# Changes to a nanobody against a Duganella DUF4431 domain-containing protein

Target, the DUF4431 domain-containing protein from Duganella: MKSRLPYIAALLLAQVPTAFAGPDSCMKYEPKTVAVIGKLHRETFPGRPNFESVANGDEAETGFYLSLESPICTVGGSGADQVSFESVRKIQLVLNEKQYAFLRPKLGTKVILQGQLFSAHTGHHHADVLMRVSN

Starting nanobody, numbered sequentially along its chain: QVQLQESGGGVVGPGGSLRLACAFSGRATSSDSMAWFRQTPGEERDFVAAIFPDPSEKSYGDFVEGRFTITRDNAKNTVNLQMNFLKPEDTADYYCAAVLQTPGGPYEFYWGQGTQVTVSS

Folding the sequences together gives this model.
């Protein structure tokens, strides 16, 4: 079935690039505020000192994450060098205490969150991309 | 093509109510998520509300504080935002958005032209 291709190609050729002026095809890193959609869940990863294995003595680090049904791509912003990713399916959330309280009842549900994205740069970052969730 | 047409904006006093509507067509269908955002001059767009393909699944921005309700009518391809207890801080352009995703690609947000809500004393 190839009905999609001719239809899309014809429309793209005739169209003023409104889609190019609308939302970007990739999500930009901080300071840009972006929105993402995903299923909210809790996950535990190895922490200090080695960030390798809880079974071998590293601390457990538990936080909130979004699982993306459909991947996003990310591109750099201002500030420190950040790594771009073509296909992101999980985002680690950076939350304050009020945000944890607000989101905890929503664990296991689909949410849309707004905030600033950045790429992982410490051992405490257990996903390639993180979001500082906006108030 | 994605076509979005907002309506229902206007001027109200504090504590008043407005009901925004968004008709969608083209590539946007009842299988897509729909959202409302708002923007004041010089600011980035703020998330207001989203409704997912299952209309019982909804998400709201923190500042909404129970005052707004998003609904959708899949038979009419519309999404609505009931806004109650409006405050001057709610003054903004309100944009309907359709959230589509190309297989293997990122989310694509498609925006309407906006409808102005002004809450004045």
């Amino acid at each position: 079935m190839k009905s999609r291709l001719p239809y899309i190609a014809a429309l793209l050729l005739a169209q003023v690039p409104t889609a190019f002026a609308g939302p970007d095809s990739c999500m930009k890193y901080e300071p840009k505020t972006v929105a993402v959609i995903g299923k909210l869940h809790r996950e535990t990863f190895p922490g200090r000192p080695n960030f390798e294995s809880v079974a071998n003595g590293d601390e457990a680090e538990t936080g909130f994450y979004l699982s993306l049904e459909s991947p996003i791509c990310t591109v750099g912003g201002s500030g420190a060098d950040q790594v771009s990713f073509e296909s992101v399916r999980k985002i680690q959330l950076v939350l304050n205490e009020k945000q944890y309280a607000f989101l905890r009842p929503k664990l296991g549900t689909k949410v849309i969150l707004q905030g600033q994205l950045f790429s992982a740069h410490t051992g405490h970052h257990h996903a390639d991309v993180l979001m500082r969730v906006s108030n | 093509q994605v076509q979005l047409q907002e309506s229902g904006g206007g001027v109200v006093g504090p504590g008043g109510s407005l009901r925004l509507a968004c008709a969608f067509s083209g590539r946007a269908t009842s299988s897509d998520s729909m959202a409302w955002f708002r923007q004041t001059p010089g600011e980035e767009r703020d998330f207001v509300a989203a409704i997912f393909p299952d209309p019982s699944e909804k998400s709201y921005g923190d500042f909404v504080e129970g005052r707004f309700t998003i609904t959708r009518d899949n038979a009419k391809n519309t999404v609505n935002l009931q806004m109650n207890f409006l405050k001057p801080e709610d003054t903004a352009d309100y944009y309907c958005a359709a959230v589509l995703q190309t297989p293997g690609g990122p989310y694509e947000f498609y925006w309407g032209q906006g409808t102005q809500v002004t809450v004045s004393s």

Nothing was measured in an assay; every structure and every effect on binding was predicted by a model.

1. Q101L changed a glutamine in the binder's CDR3 that lay against target S70 and hydrogen-bonded to its side chain and to the backbone of S70 and P71. The predicted effect on binding was unfavorable, so the starting design remained the reference, meaning the best design so far. The variant could not be placed reliably on the target. Leucine's side chain cannot form hydrogen bonds, which probably left this target loop without its polar partner.

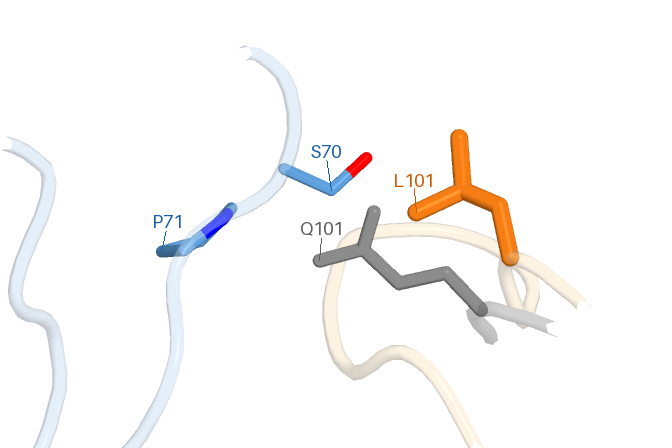
Q101L near target S70 and P71, with the old side chain in gray, the new one in orange and target residues in blue. Here and below, any dashes link polar atoms that lie close in one sampled model; the description keeps to bonds found in a majority of the models.

2. E57R reversed the charge of a CDR2 residue that only grazed target K110. With this change, binding was likely to be poorer, and E57 was kept. No dependable binding arrangement emerged. A positive arginine beside a positive lysine may have turned a weak attraction into repulsion.

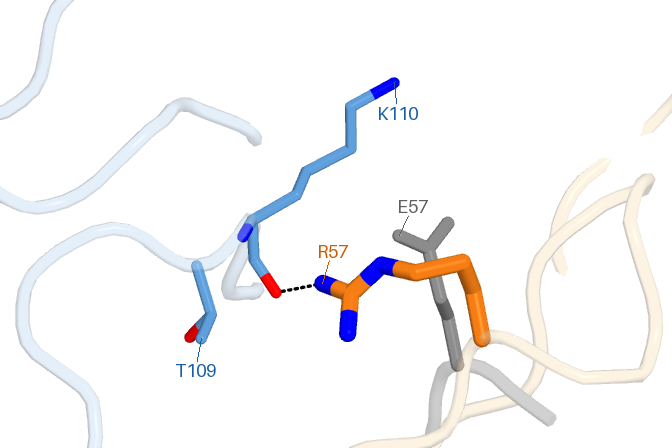
E57R beside target T109 and K110.

3. F109Y added a hydroxyl to a CDR3 ring that rested on target A35. Put simply, the binder was predicted to stick less tightly, and the change was dropped. The model found no convincing placement, so contacts offered no explanation. One possibility was the cost of burying a hydroxyl without a hydrogen-bond partner.

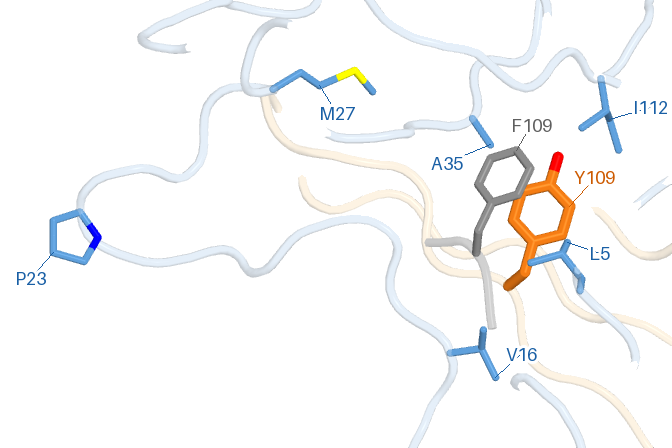
F109Y with target residues including M27, A35 and I112.

4. S33V replaced a CDR1 serine that just reached target I37. For this variant, predicted affinity rose, and it became the reference. V33 packed against I37, suggesting that a nonpolar side chain suited this hydrophobic strand residue better than a hydroxyl did. The binder also shifted: its E44 gained a hydrogen bond to target T33, its E57 settled against K110, and its F52 left V111. The gain may therefore have come partly from elsewhere in the interface.

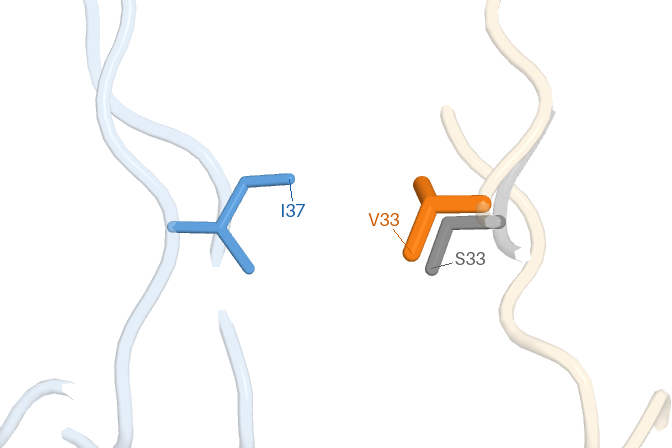
S33V next to target I37.

5. Y107I changed a CDR3 tyrosine that contacted target M27, V36, I37 and I72 and hydrogen-bonded to the I37 backbone. By the model's estimate, it appeared to compromise binding severely, and Y107 stayed. The variant had no reliable bound structure. The shorter, branched isoleucine probably could not cover the surface spanned by the ring, and it had no hydroxyl to offer.

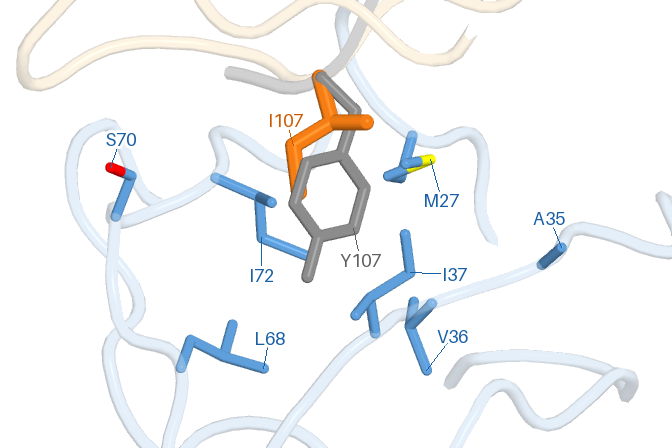
Y107I among target residues including M27, V36, I37 and I72.

6. S59G removed a CDR2 side chain that touched target V111 and hydrogen-bonded to the backbone of I112. The computed effect on binding was strongly unfavorable, and the reference stood. The model could not settle on a complex. Losing the hydroxyl likely released a tie to the target strand, and glycine may also have loosened CDR2.

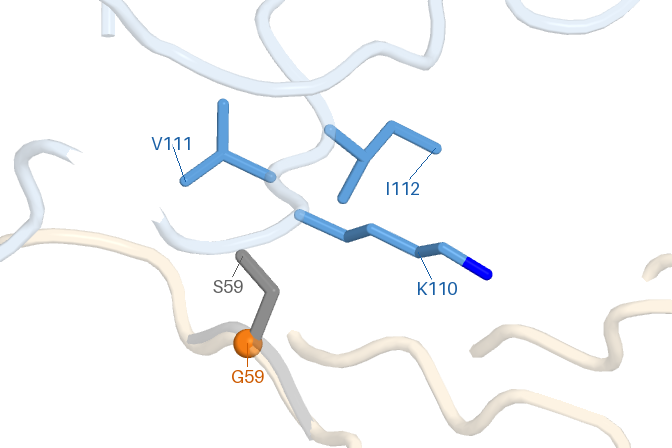
S59G beside target K110, V111 and I112.

7. P106G changed a CDR3 proline seated against target S25, I72 and C73. With glycine there, binding was expected to be better, and S33V/P106G became the reference. G106 only brushed target M27, A35 and I72, but the binder repositioned. Its G104 formed a backbone-to-backbone hydrogen bond with target C73, its Y60 backbone bonded to K106, and its V33 met I112. In exchange, binder E44 and R45 lost hydrogen bonds to target T33 and Q114, respectively, and binder F47 left I112. Removing proline's constraint plausibly let CDR3 fit its backbone to the target.

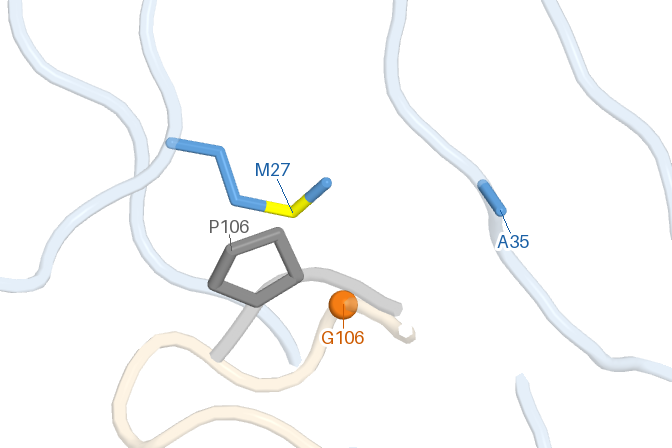
P106G near target M27 and A35.

8. K58T changed a CDR2 lysine that had no lasting contact with the target. In short, the binder was predicted to stick about as well as before, and the change was not carried forward. Threonine did not engage the target either, which probably explained the indifference, although binder F52 lost its contact with target I37.

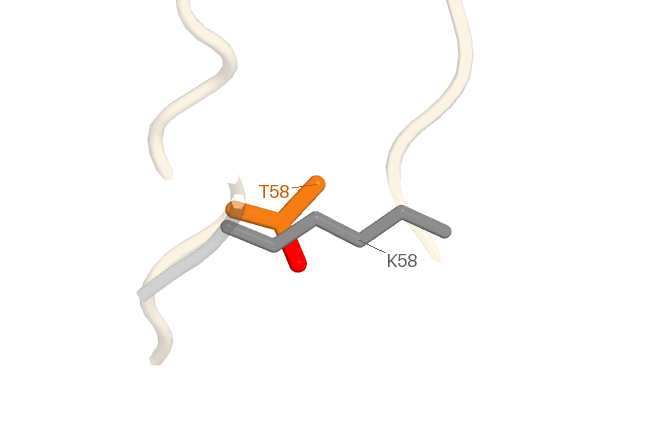
K58T, with no target residue near enough to be drawn.

9. F52Q replaced a CDR2 phenylalanine that lay across target I37, K110 and I112. In the prediction, it appeared to weaken binding greatly, so F52 was retained. No trustworthy placement was found. Two isoleucines and the hydrocarbon stem of a lysine make a greasy surface, which a polar amide presumably matched much less well than an aromatic ring.

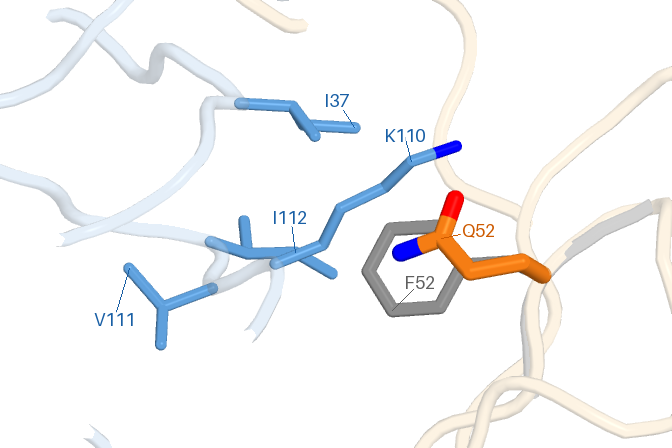
F52Q with target I37, K110, V111 and I112.

10. G104S added a side chain to a CDR3 glycine whose backbone hydrogen-bonded to the backbone of target S25 and C73. Its modelled effect on binding was unfavorable, and glycine stayed. S104 touched target C26 and binder F52 reached V111, but the backbone bonds at position 104 disappeared. They may have required a close approach or a loop conformation that glycine adopts most easily.

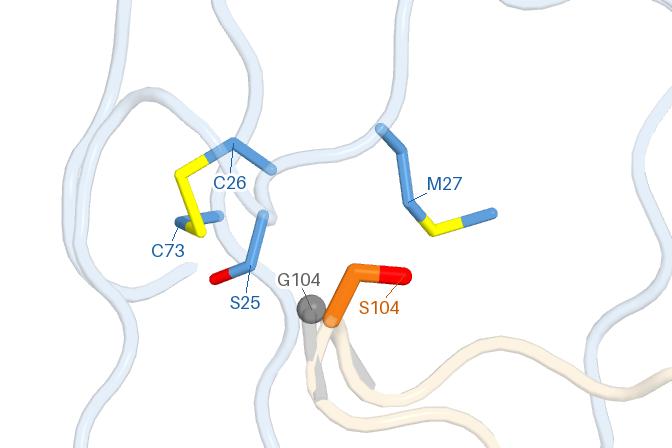
G104S near target S25, C26, M27 and C73.

11. V33P changed the CDR1 valine, which by then rested on target I112. With proline in place, binding was likely to be better, and this variant became the reference. P33 made only glancing contact with target I37 and I112, while binder F52 gained packing against V111 and binder V99 against I112. Proline's own contacts did not explain the gain; a compact, rigid, nonpolar residue may have helped nearby side chains settle.

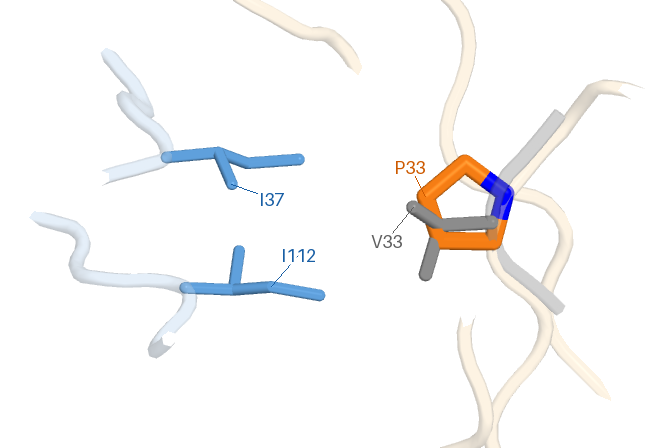
V33P beside target I37 and I112.

12. Y107R changed the CDR3 tyrosine, which now lay along target A35, V36 and I37 and shared a backbone hydrogen bond with A35. Put plainly, the binder was predicted to hold less tightly, and the reference was unchanged. Arginine preserved those contacts and added a salt bridge to target E69. That charge pair apparently did not repay the loss of an aromatic ring on a nonpolar strand.

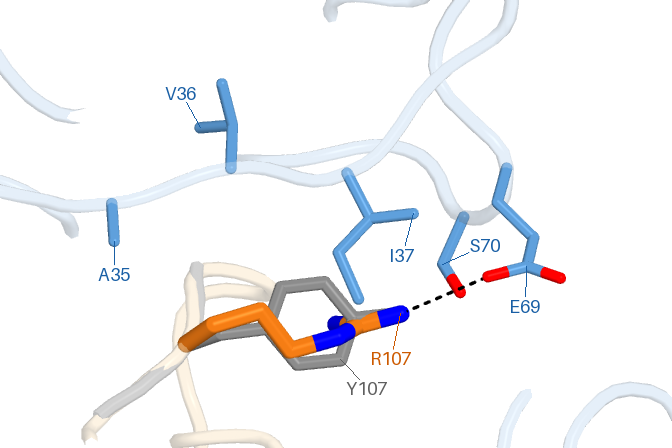
Y107R with target A35, V36, I37, E69 and S70.

13. Y107H put a smaller ring in place of the same tyrosine on target A35, V36 and I37. For this variant, computed affinity fell relative to the reference, and it was set aside. Histidine kept the backbone bond and the packing against A35 and I37 but no longer reached V36. The smaller, more polar ring probably covered the strand less well.

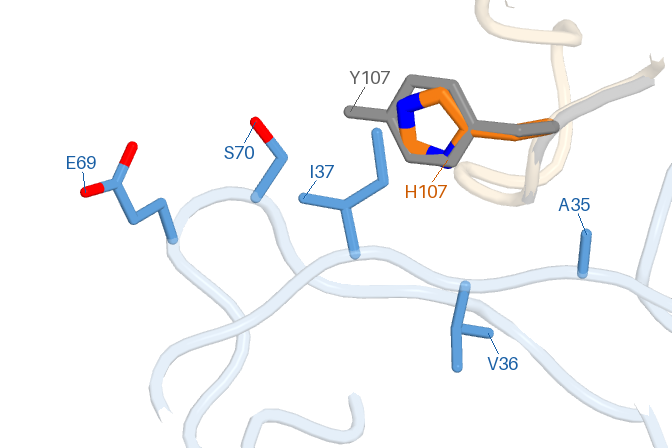
Y107H with target A35, V36, I37, E69 and S70.

14. Y107S exchanged the ring covering that strand for a short, hydroxyl-bearing side chain. According to the model, it appeared to impair binding badly, and tyrosine remained. Serine kept the backbone bond but packed only against target A35. Binder Q101 also lost its hydrogen bond to target S70, and binder G104 its bond to S25, suggesting that a bulky residue at 107 helped brace the rest of CDR3.

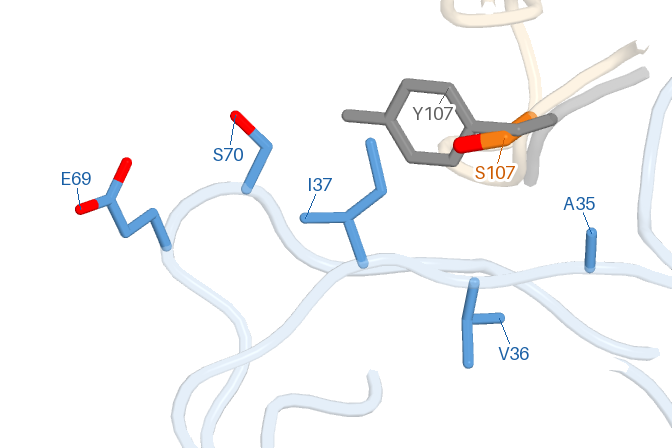
Y107S with target A35, V36, I37, E69 and S70.

15. G104D put an acidic side chain on the CDR3 glycine that bonded to the backbone of target S25 and C73. The predicted effect on binding was unfavorable, and the change was discarded. Aspartate leaned against target S25, C26 and M27, but the backbone bonds were lost. As with serine, added packing seemed a poor trade for them.

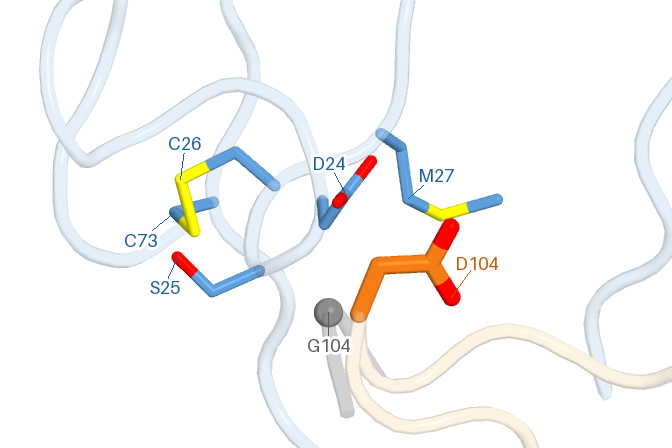
G104D near target D24, S25, C26, M27 and C73.

The best design overall was variant 11, which carried S33P/P106G relative to the start and was predicted to bind far better, with a confidently modelled interface.

Final nanobody: QVQLQESGGGVVGPGGSLRLACAFSGRATSSDPMAWFRQTPGEERDFVAAIFPDPSEKSYGDFVEGRFTITRDNAKNTVNLQMNFLKPEDTADYYCAAVLQTPGGGYEFYWGQGTQVTVSS

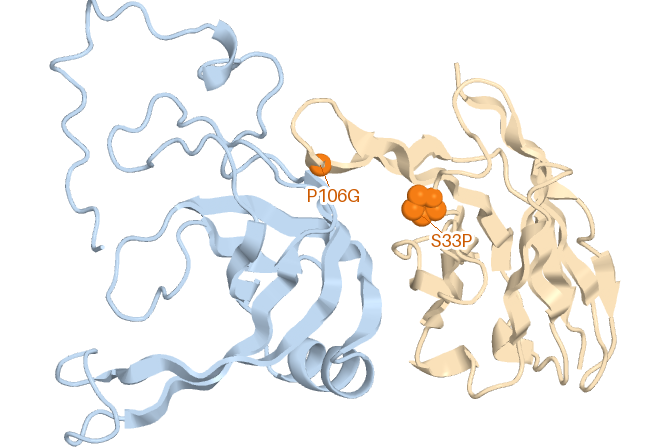
The final complex, with the target in pale blue, the binder in pale orange and the side chains that differ from the start as orange spheres.

Taken together, the predictions favored a binder that covered the target's hydrophobic strands with aromatic rings: F52 over target I37 and K110 to I112, and Y107 along A35 to I37. Binder V99 and F109 extended the packing around target I112. A compact nonpolar residue was preferred at binder position 33, with proline the best of those tried. CDR3 did best with glycine at 104, for backbone bonds to target S25 and C73, and at 106, probably for conformational freedom.

Around that core, the predictions favored polar side chains with matching partners: binder Q101 with target S70, E57 in a salt bridge with K110, and S59 with K106. The binder's Y60 backbone and D62 also met the target helix at K106 and F102, though neither was varied. The changes to avoid, on these predictions, were a polar residue at 52, a smaller or charged one at 107, a side chain at 104, a positive charge at 57, an added hydroxyl at 109, and the loss of hydrogen-bonding groups at 59 or 101.